Side-chain swaps in a nanobody designed against an octopus TIR domain-containing protein

The target was a TIR domain-containing protein from Octopus, possibly a single domain of it: MTSNEYDFFLHFSKEDYETAEEVLHILEQEYPHRKLKGYICDRDFDCIGSKFELDEVIKDIDIIFVIFSQNSERDKEFMYMNSLIMKIHLENEETKKTIPIYIDEDVVDKCIFKTLQGINYNSKNFLSKMKTIFR

The starting nanobody, numbered sequentially along the chain, was: QVQLVESGGGLVQPGGSLRLSCAASGITFNNYRAGWYRQAPGKQRELVARSYIYGFLIYADSVKGRFTISRDNDKSTVYLQMNSLKPEDTAVYYCNIKPARGSSSENYNSWGQGTQVTVSS

Co-folded model of the target and the binder:
């Protein structure tokens, strides 16, 4: 079976593409002592239409990043996927870790993932926090 | 208010080099994305290069290997080193500074007035 093909799943609204590019670069190209590979929904393929499809994509992926911003609240597809991710997270709390990345601090209270420990993209500690998630 | 001043444009022969500078006032540069765009007559403005907050750099395919973006956060200045210039690089070059926020409000984007680059023999 093809387990461990991807180290993380990165979920973001299309409005946050610039931040997602940088996060992906940090994780895949600048991670110390490891070569990480992320899964990103490809625009050329409908990534996920149901919880079943999401389960199959991330069944062997333990780390899920979600980039959250003021703009992402208005993205219906992004918000739908967040609800699916949260349901899968609650079903797999012992093995999966969902990490919100907040572009703006003022959106934390509006995020479905607000009870989870997140990372502030604009903090001085962002880079060091990101580089400690994987061993 | 943020004010952006571009400099370094001019007339140059094919194969020549220019270095553009964009100095920003009124901000600390650390949490800003900075970039260079260009607009040729009759064409839409296009991205040339962008410098992200944490060191990620992107370039248009047409300039890769010839142009280098850099920044000096202490001087709030972004640079574009342009080598091996071609006639198709002729355009007005604009500096753009954008805070790294998830808001799409255009009030957060700042543009300079532009500097003309002309490449002809």
């Amino acid at each position: 079976m093809t387990s461990n093909e991807y180290d993380f799943f990165l979920h973001f609204s299309k409005e946050d593409y610039e931040t997602a590019e940088e996060v992906l670069h940090i994780l895949e190209q600048e991670y110390p002592h490891r070569k990480l590979k992320g899964y990103i929904c490809d625009r050329d393929f409908d990534c996920i239409g149901s919880k079943f499809e999401l389960d199959e994509v991330i069944k062997d992926i333990d780390i899920i990043f979600v980039i959250f911003s003021q703009n992402s609240e208005r993205d219906k597809e992004f918000m739908y996927m967040n609800s699916l991710i949260m349901k899968i997270h609650l079903e797999n709390e012992e093995t999966k870790k969902t990490i919100p990345i907040y572009i703006d601090e003022d959106v934390v209270d509006k995020c479905i993932f607000k009870t989870l420990q997140g990372i502030n993209y604009n903090s001085k500690n962002f880079l060091s926090k990101m580089k400690t998630i994987f061993r | 208010q943020v004010q952006l001043v571009e400099s370094g444009g001019g007339l140059v022969q094919p194969g020549g080099s220019l270095r553009l500078s964009c100095a920003a006032s009124g901000i600390t540069f650390n949490n800003y994305r900075a970039g260079w765009y260009r607009q040729a007559p009759g064409k839409q403005r296009e991205l040339v290069a962008r410098s992200y907050i944490y060191g990620f750099l992107i370039y248009a395919d047409s300039v890769k290997g010839r142009f280098t973006i850099s920044r000096d956060n202490d001087k709030s200045t972004v640079y574009l080193q342009m080598n091996s210039l071609k006639p198709e690089d002729t355009a007005v070059y604009y500096c753009n500074i954008k805070p790294a926020r998830g808001s799409s409000s255009e009030n957060y984007n700042s543009w300079g007035q532009g500097t003309q680059v002309t490449v002809s023999s």

All structures and outcomes below are computed predictions, and none was tested by experiment.

In round 1, the swap R33N in the binder's CDR1 was predicted to be strongly deleterious. R33 had lain against target E18, formed a salt bridge with it and hydrogen-bonded to target T19 and Y121. The variant could not be placed reliably on the target, so its contacts were unknown, but asparagine was probably too short to span the same residues. The starting design remained the reference, the best design so far and the basis for the next swap.

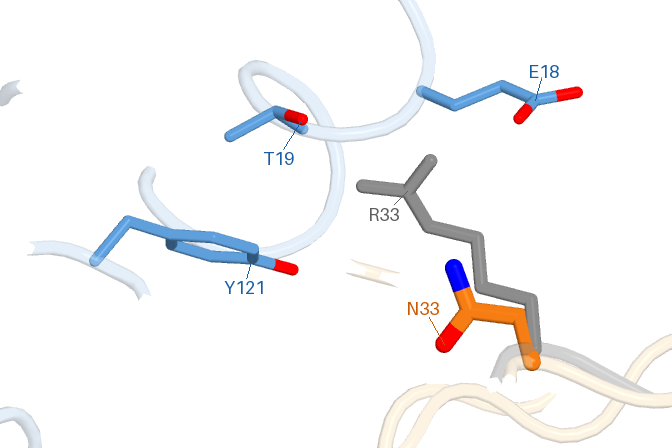
R33N is shown near target E18, T19 and Y121, with the variant laid onto the earlier design's pose, the old side chain in gray, the new one in orange and target residues in blue. Throughout, dashed lines are the polar contacts of just the one model drawn; a bond that most other predictions lack is treated as absent in the text.

Round 2 introduced A100T in CDR3 and was predicted to be strongly beneficial. Alanine had only grazed target loop residues I103, Y121 and N122. Threonine rested against Y121 and hydrogen-bonded to N122, while binder N31 also came into contact with N122. With both a methyl and a hydroxyl group, threonine appeared well suited to a spot offering an aromatic ring beside a polar amide. This variant became the reference.

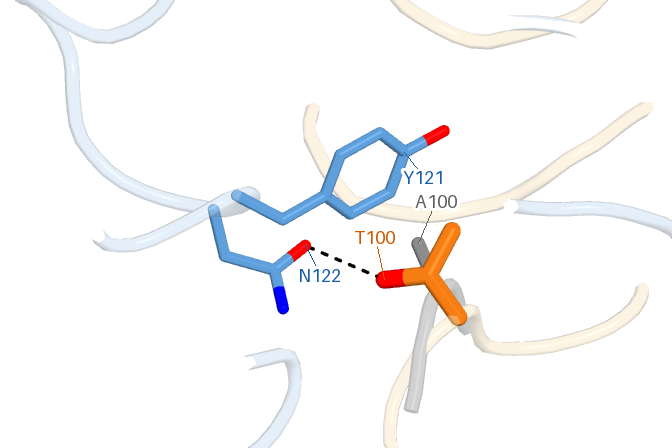
A100T is shown with target Y121 and N122.

The CDR2 swap I53R, in round 3, was predicted to be highly deleterious. In the reference, I53 leaned on target Y121 and made a backbone hydrogen bond to target E22. No dependable binding pose emerged with arginine. A long, charged side chain may have been a poor substitute for a compact hydrophobic one against the tyrosine ring, despite the acidic residue nearby.

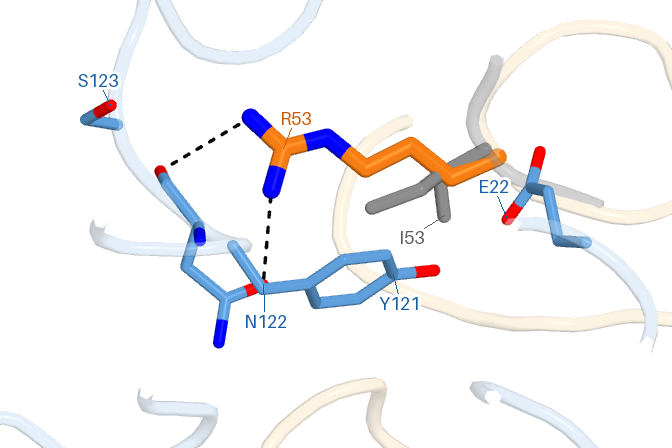
I53R is shown with target E22, Y121, N122 and S123.

Round 4 tested R101K in CDR3, which was predicted to be neutral. Arginine and lysine both made only glancing contact with target I103, D104 and N122. Exchanging one flexible, positive side chain for another apparently mattered little at so loosely engaged a position, and the reference was unchanged.

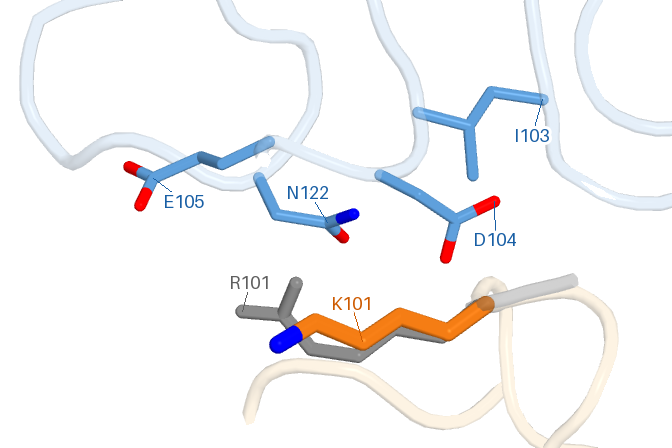
R101K is shown with target I103, D104, E105 and N122.

Round 5 paired F56E in CDR2 with S104T in CDR3, a combination predicted to be strongly deleterious. Binder F56 had covered target helix residues E21, E22 and H25, with its backbone bonded to E22, whereas binder S104 had merely brushed target Q70. The variant's position on the target was uncertain. Replacing an aromatic ring with a negative charge beside two glutamates was a plausible cause, although neither swap was tested alone.

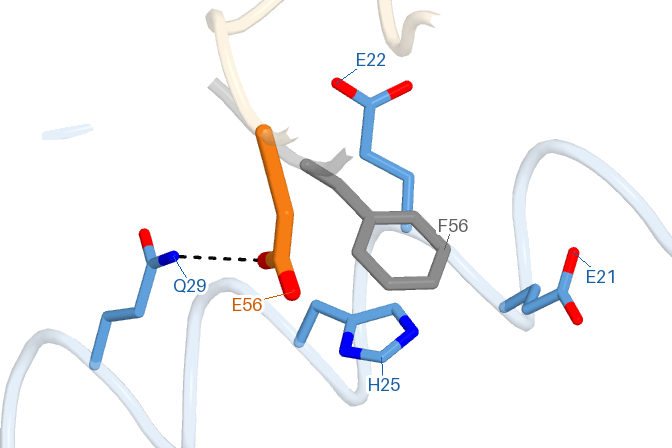
F56E is shown with target E21, E22, H25 and Q29.

For Y52W in CDR2, tested in round 6, the predicted effect was severely deleterious. Y52 had sat against target E18 and E22 and hydrogen-bonded to target E21. The tryptophan variant yielded no trustworthy pose. Tryptophan is aromatic but bulkier and lacks the hydroxyl, so the result suggested that this stretch of helix called for a particular shape or polar group.

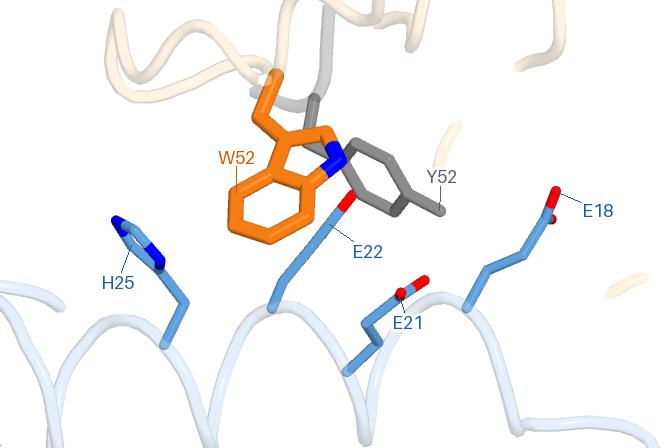
Y52W is shown with target E18, E21, E22 and H25.

In round 7, I58K in CDR2 and R101K in CDR3 were together predicted to be beneficial. I58 had scarcely reached target E21, whereas K58 lay against it and formed a salt bridge. K101 settled against target D104, which R101 had only skimmed. Because R101K alone had been neutral on the same reference, the new charge pair at position 58 was the likelier source of the gain, though the swaps may have cooperated. Both were carried into the new reference.

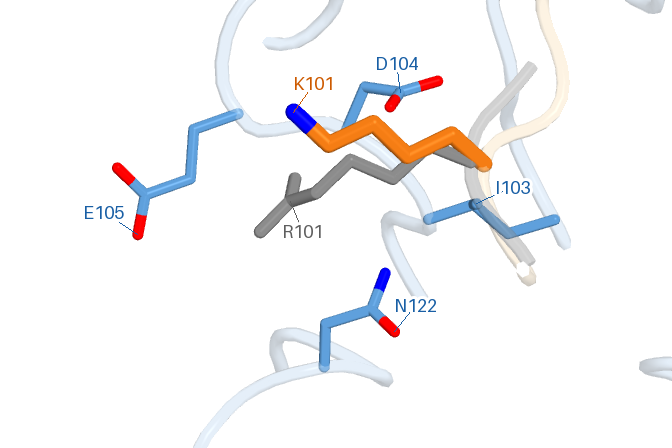
R101K, one of this round's swaps, is shown with target I103, D104, E105 and N122.

Round 8 made the CDR2 swap Y54H, which was predicted to be beneficial. Like tyrosine, histidine contacted target E22, Y121 and F126, bonded to the backbone of Y121 and used its own backbone to bond to E22. It gave up contact with target I26 and a hydrogen bond to the backbone of target S123. Elsewhere, binder R50 gained a salt bridge to target E21 and binder I53 reached target N122, while binder R33 lost its hydrogen bond to Y121. The smaller ring may have let neighboring residues seat more favorably. Y54H joined the reference.

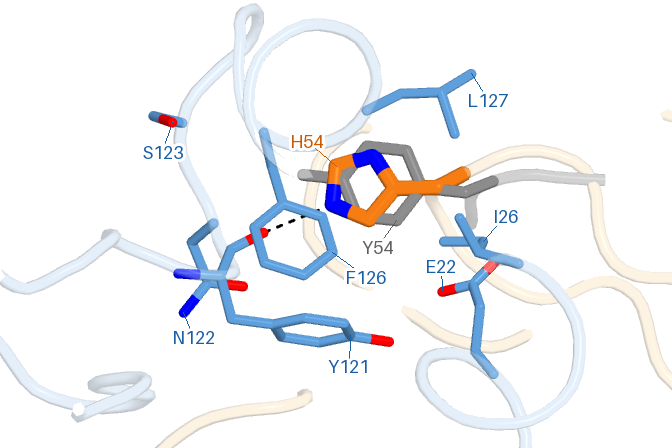
Y54H is shown with target E22, I26, Y121, N122, S123, F126 and L127.

R33T in CDR1, the swap in round 9, was predicted to be deleterious. Threonine hydrogen-bonded to target E18 but lacked arginine's packing and salt bridge there, as well as its bond to target T19. Binder K98 also lost its salt bridge to E18, although binder R50 gained packing against that residue. A short polar side chain seemed to replace only part of the network around the glutamate.

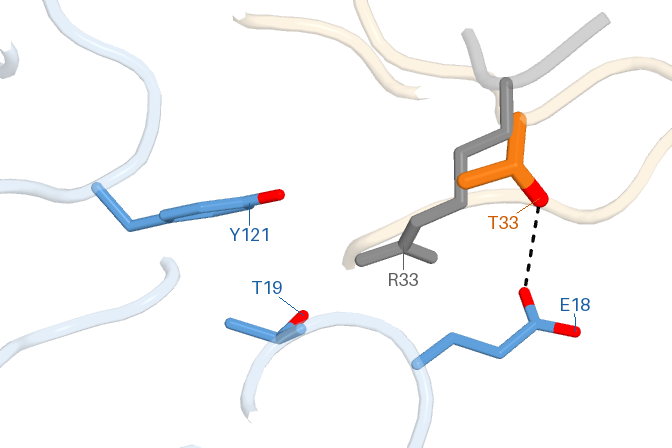
R33T is shown with target E18, T19 and Y121.

Round 10 combined H54W and F56S in CDR2 and was predicted to be deleterious. W54 kept the histidine's contacts and extended to target N122, S123, K124 and L127. S56 still touched target E22 and H25 and added hydrogen bonds to both, but no longer reached target E21. Binder R50 gained packing against target E18, while binder N31 and I53 both lost contact with N122. The larger ring may have displaced its neighbors, or serine may have covered the helix less well than phenylalanine, and these effects could not be separated.

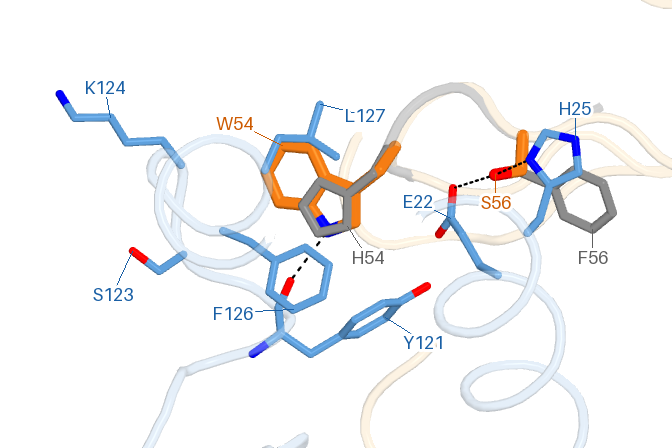
H54W and F56S are shown with target E22, H25, Y121, S123, K124, F126 and L127.

In round 11, R33A in CDR1 was predicted to be strongly deleterious. Alanine made no stable contact with the target, forfeiting arginine's interactions with E18 and T19, and binder N31 lost its contact with target N122. A lone methyl group presumably offered neither the reach nor the hydrogen bonding that this site favored.

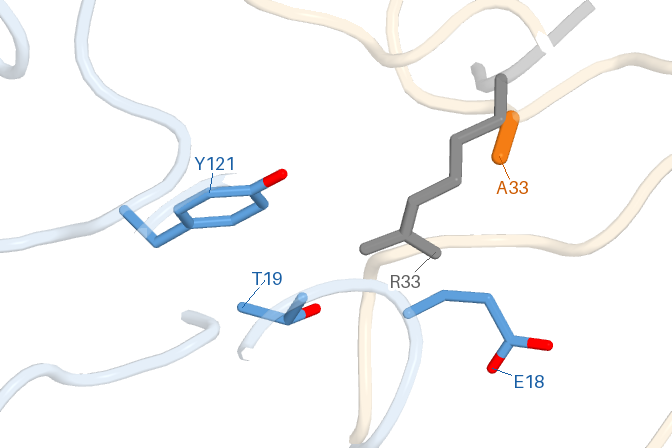
R33A is shown with target E18, T19 and Y121.

The CDR3 swap G102Y followed in round 12, and its predicted effect was neutral. Glycine had bonded through its backbone to target N71 and D104. Tyrosine kept the backbone bond to D104 only, but lay against target S69, N71 and I103 and hydrogen-bonded to target D16 and the backbone of target E15. The contacts did not explain why this broader footprint brought no gain, and the reference kept glycine.

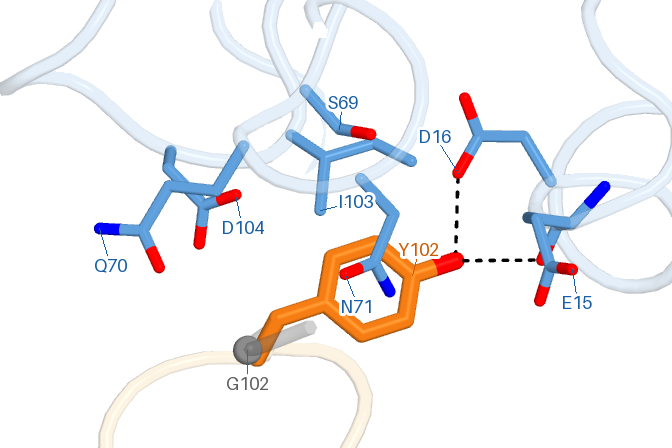
G102Y is shown with target E15, D16, S69, Q70, N71, I103 and D104.

Round 13 examined I53W in CDR2, which was predicted to be deleterious. Isoleucine had fitted against target Y121 and N122, whereas tryptophan made only marginal contact with target E22 and Y121. Binder N31 gained hydrogen bonds to N122 and binder H54 reached target L127, but these did not compensate. The broad indole ring probably could not occupy the space that suited isoleucine.

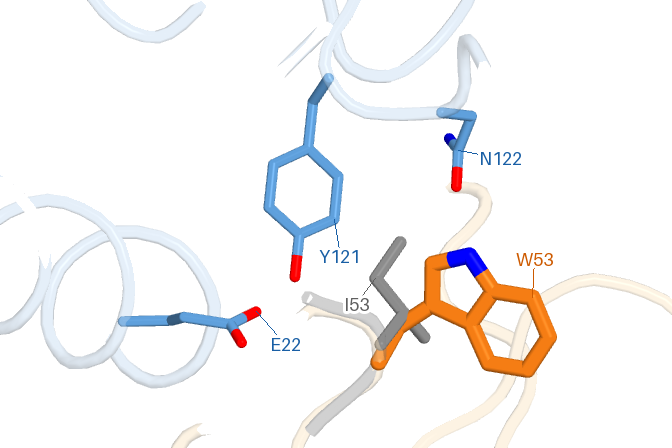
I53W is shown with target E22, Y121 and N122.

In round 14, the CDR1 swap R33Y was predicted to be neutral. Tyrosine could not form arginine's salt bridge, but it still lay against target E18 and hydrogen-bonded to both the side chain and the backbone of target T19. Binder R50 gained packing against E18, and binder G102 lost its backbone bond to target D104. Set beside the asparagine, threonine and alanine variants, this suggested that reaching across E18 to T19 mattered more than positive charge itself. The reference retained R33.

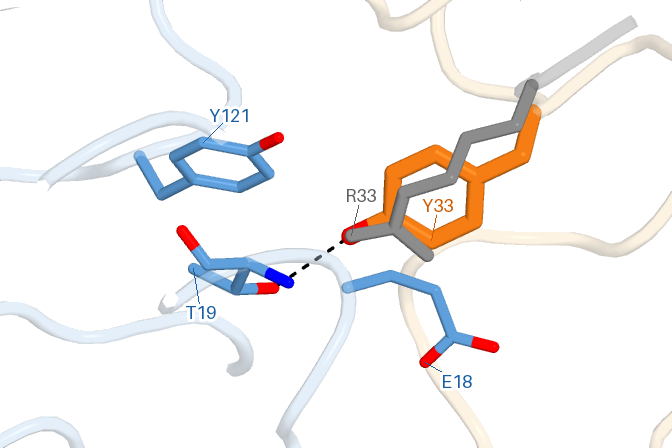
R33Y is shown with target E18, T19 and Y121.

Round 15 tested Y52V in CDR2 and was predicted to be highly deleterious. Valine touched only target E22, losing tyrosine's contacts with target E18 and E21, including the hydrogen bond to E21. Binder H54 also parted from E22, and binder I53 from target N122. A new salt bridge from binder R33 to E22 and a contact between H54 and target I26 did not offset these losses. With both a larger and a smaller replacement disfavored, tyrosine appeared to fit the helix closely and to help position the rest of CDR2.

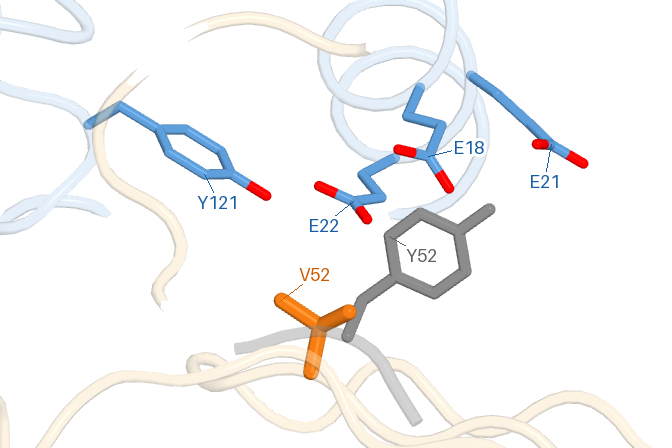
Y52V is shown with target E18, E21, E22 and Y121.

The best design overall was the reference established in round 8, which carried Y54H, I58K, A100T and R101K. It was predicted to be far better than the starting nanobody, and its interface was modelled with confidence.

Its sequence was: QVQLVESGGGLVQPGGSLRLSCAASGITFNNYRAGWYRQAPGKQRELVARSYIHGFLKYADSVKGRFTISRDNDKSTVYLQMNSLKPEDTAVYYCNIKPTKGSSSENYNSWGQGTQVTVSS

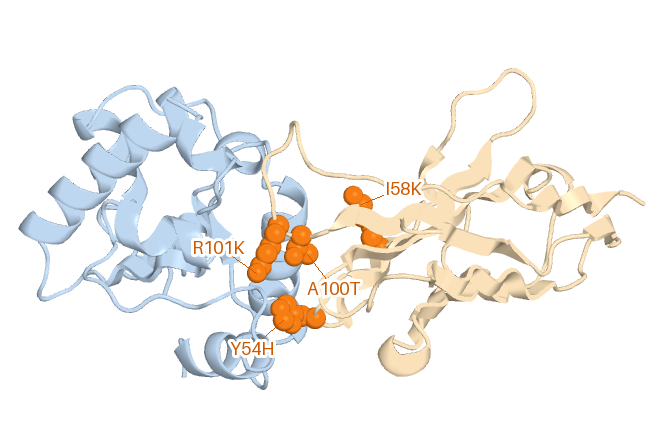
The whole final complex is shown with the target in pale blue, the binder in pale orange and the side chains that differ from the start as orange spheres.

Taken together, the predictions favored a binder that met the target's acidic helix, at E18, E21 and E22, with positive charges and aromatic rings. Binder R33, R50 and K98 paired with E18, and R50 and K58 paired with E21, while Y52 and F56 covered the helix surface. Position 33 called for a long side chain able to hydrogen-bond, either arginine or tyrosine, and position 52 did best with tyrosine. Against the target loop at Y121 and N122, the predictions favored side chains of modest size: isoleucine at 53, histidine at 54 and, most clearly, threonine at 100. Binder positions 101 and 102 tolerated the alternatives tried.

The predictions argued against short side chains at 33, tryptophan or valine at 52, and arginine or tryptophan at 53. Glutamate or serine at 56 and tryptophan at 54 were also suspect, though each was seen only in a paired swap. Extra bulk was no dependable route to better predicted binding, even where it touched more of the target.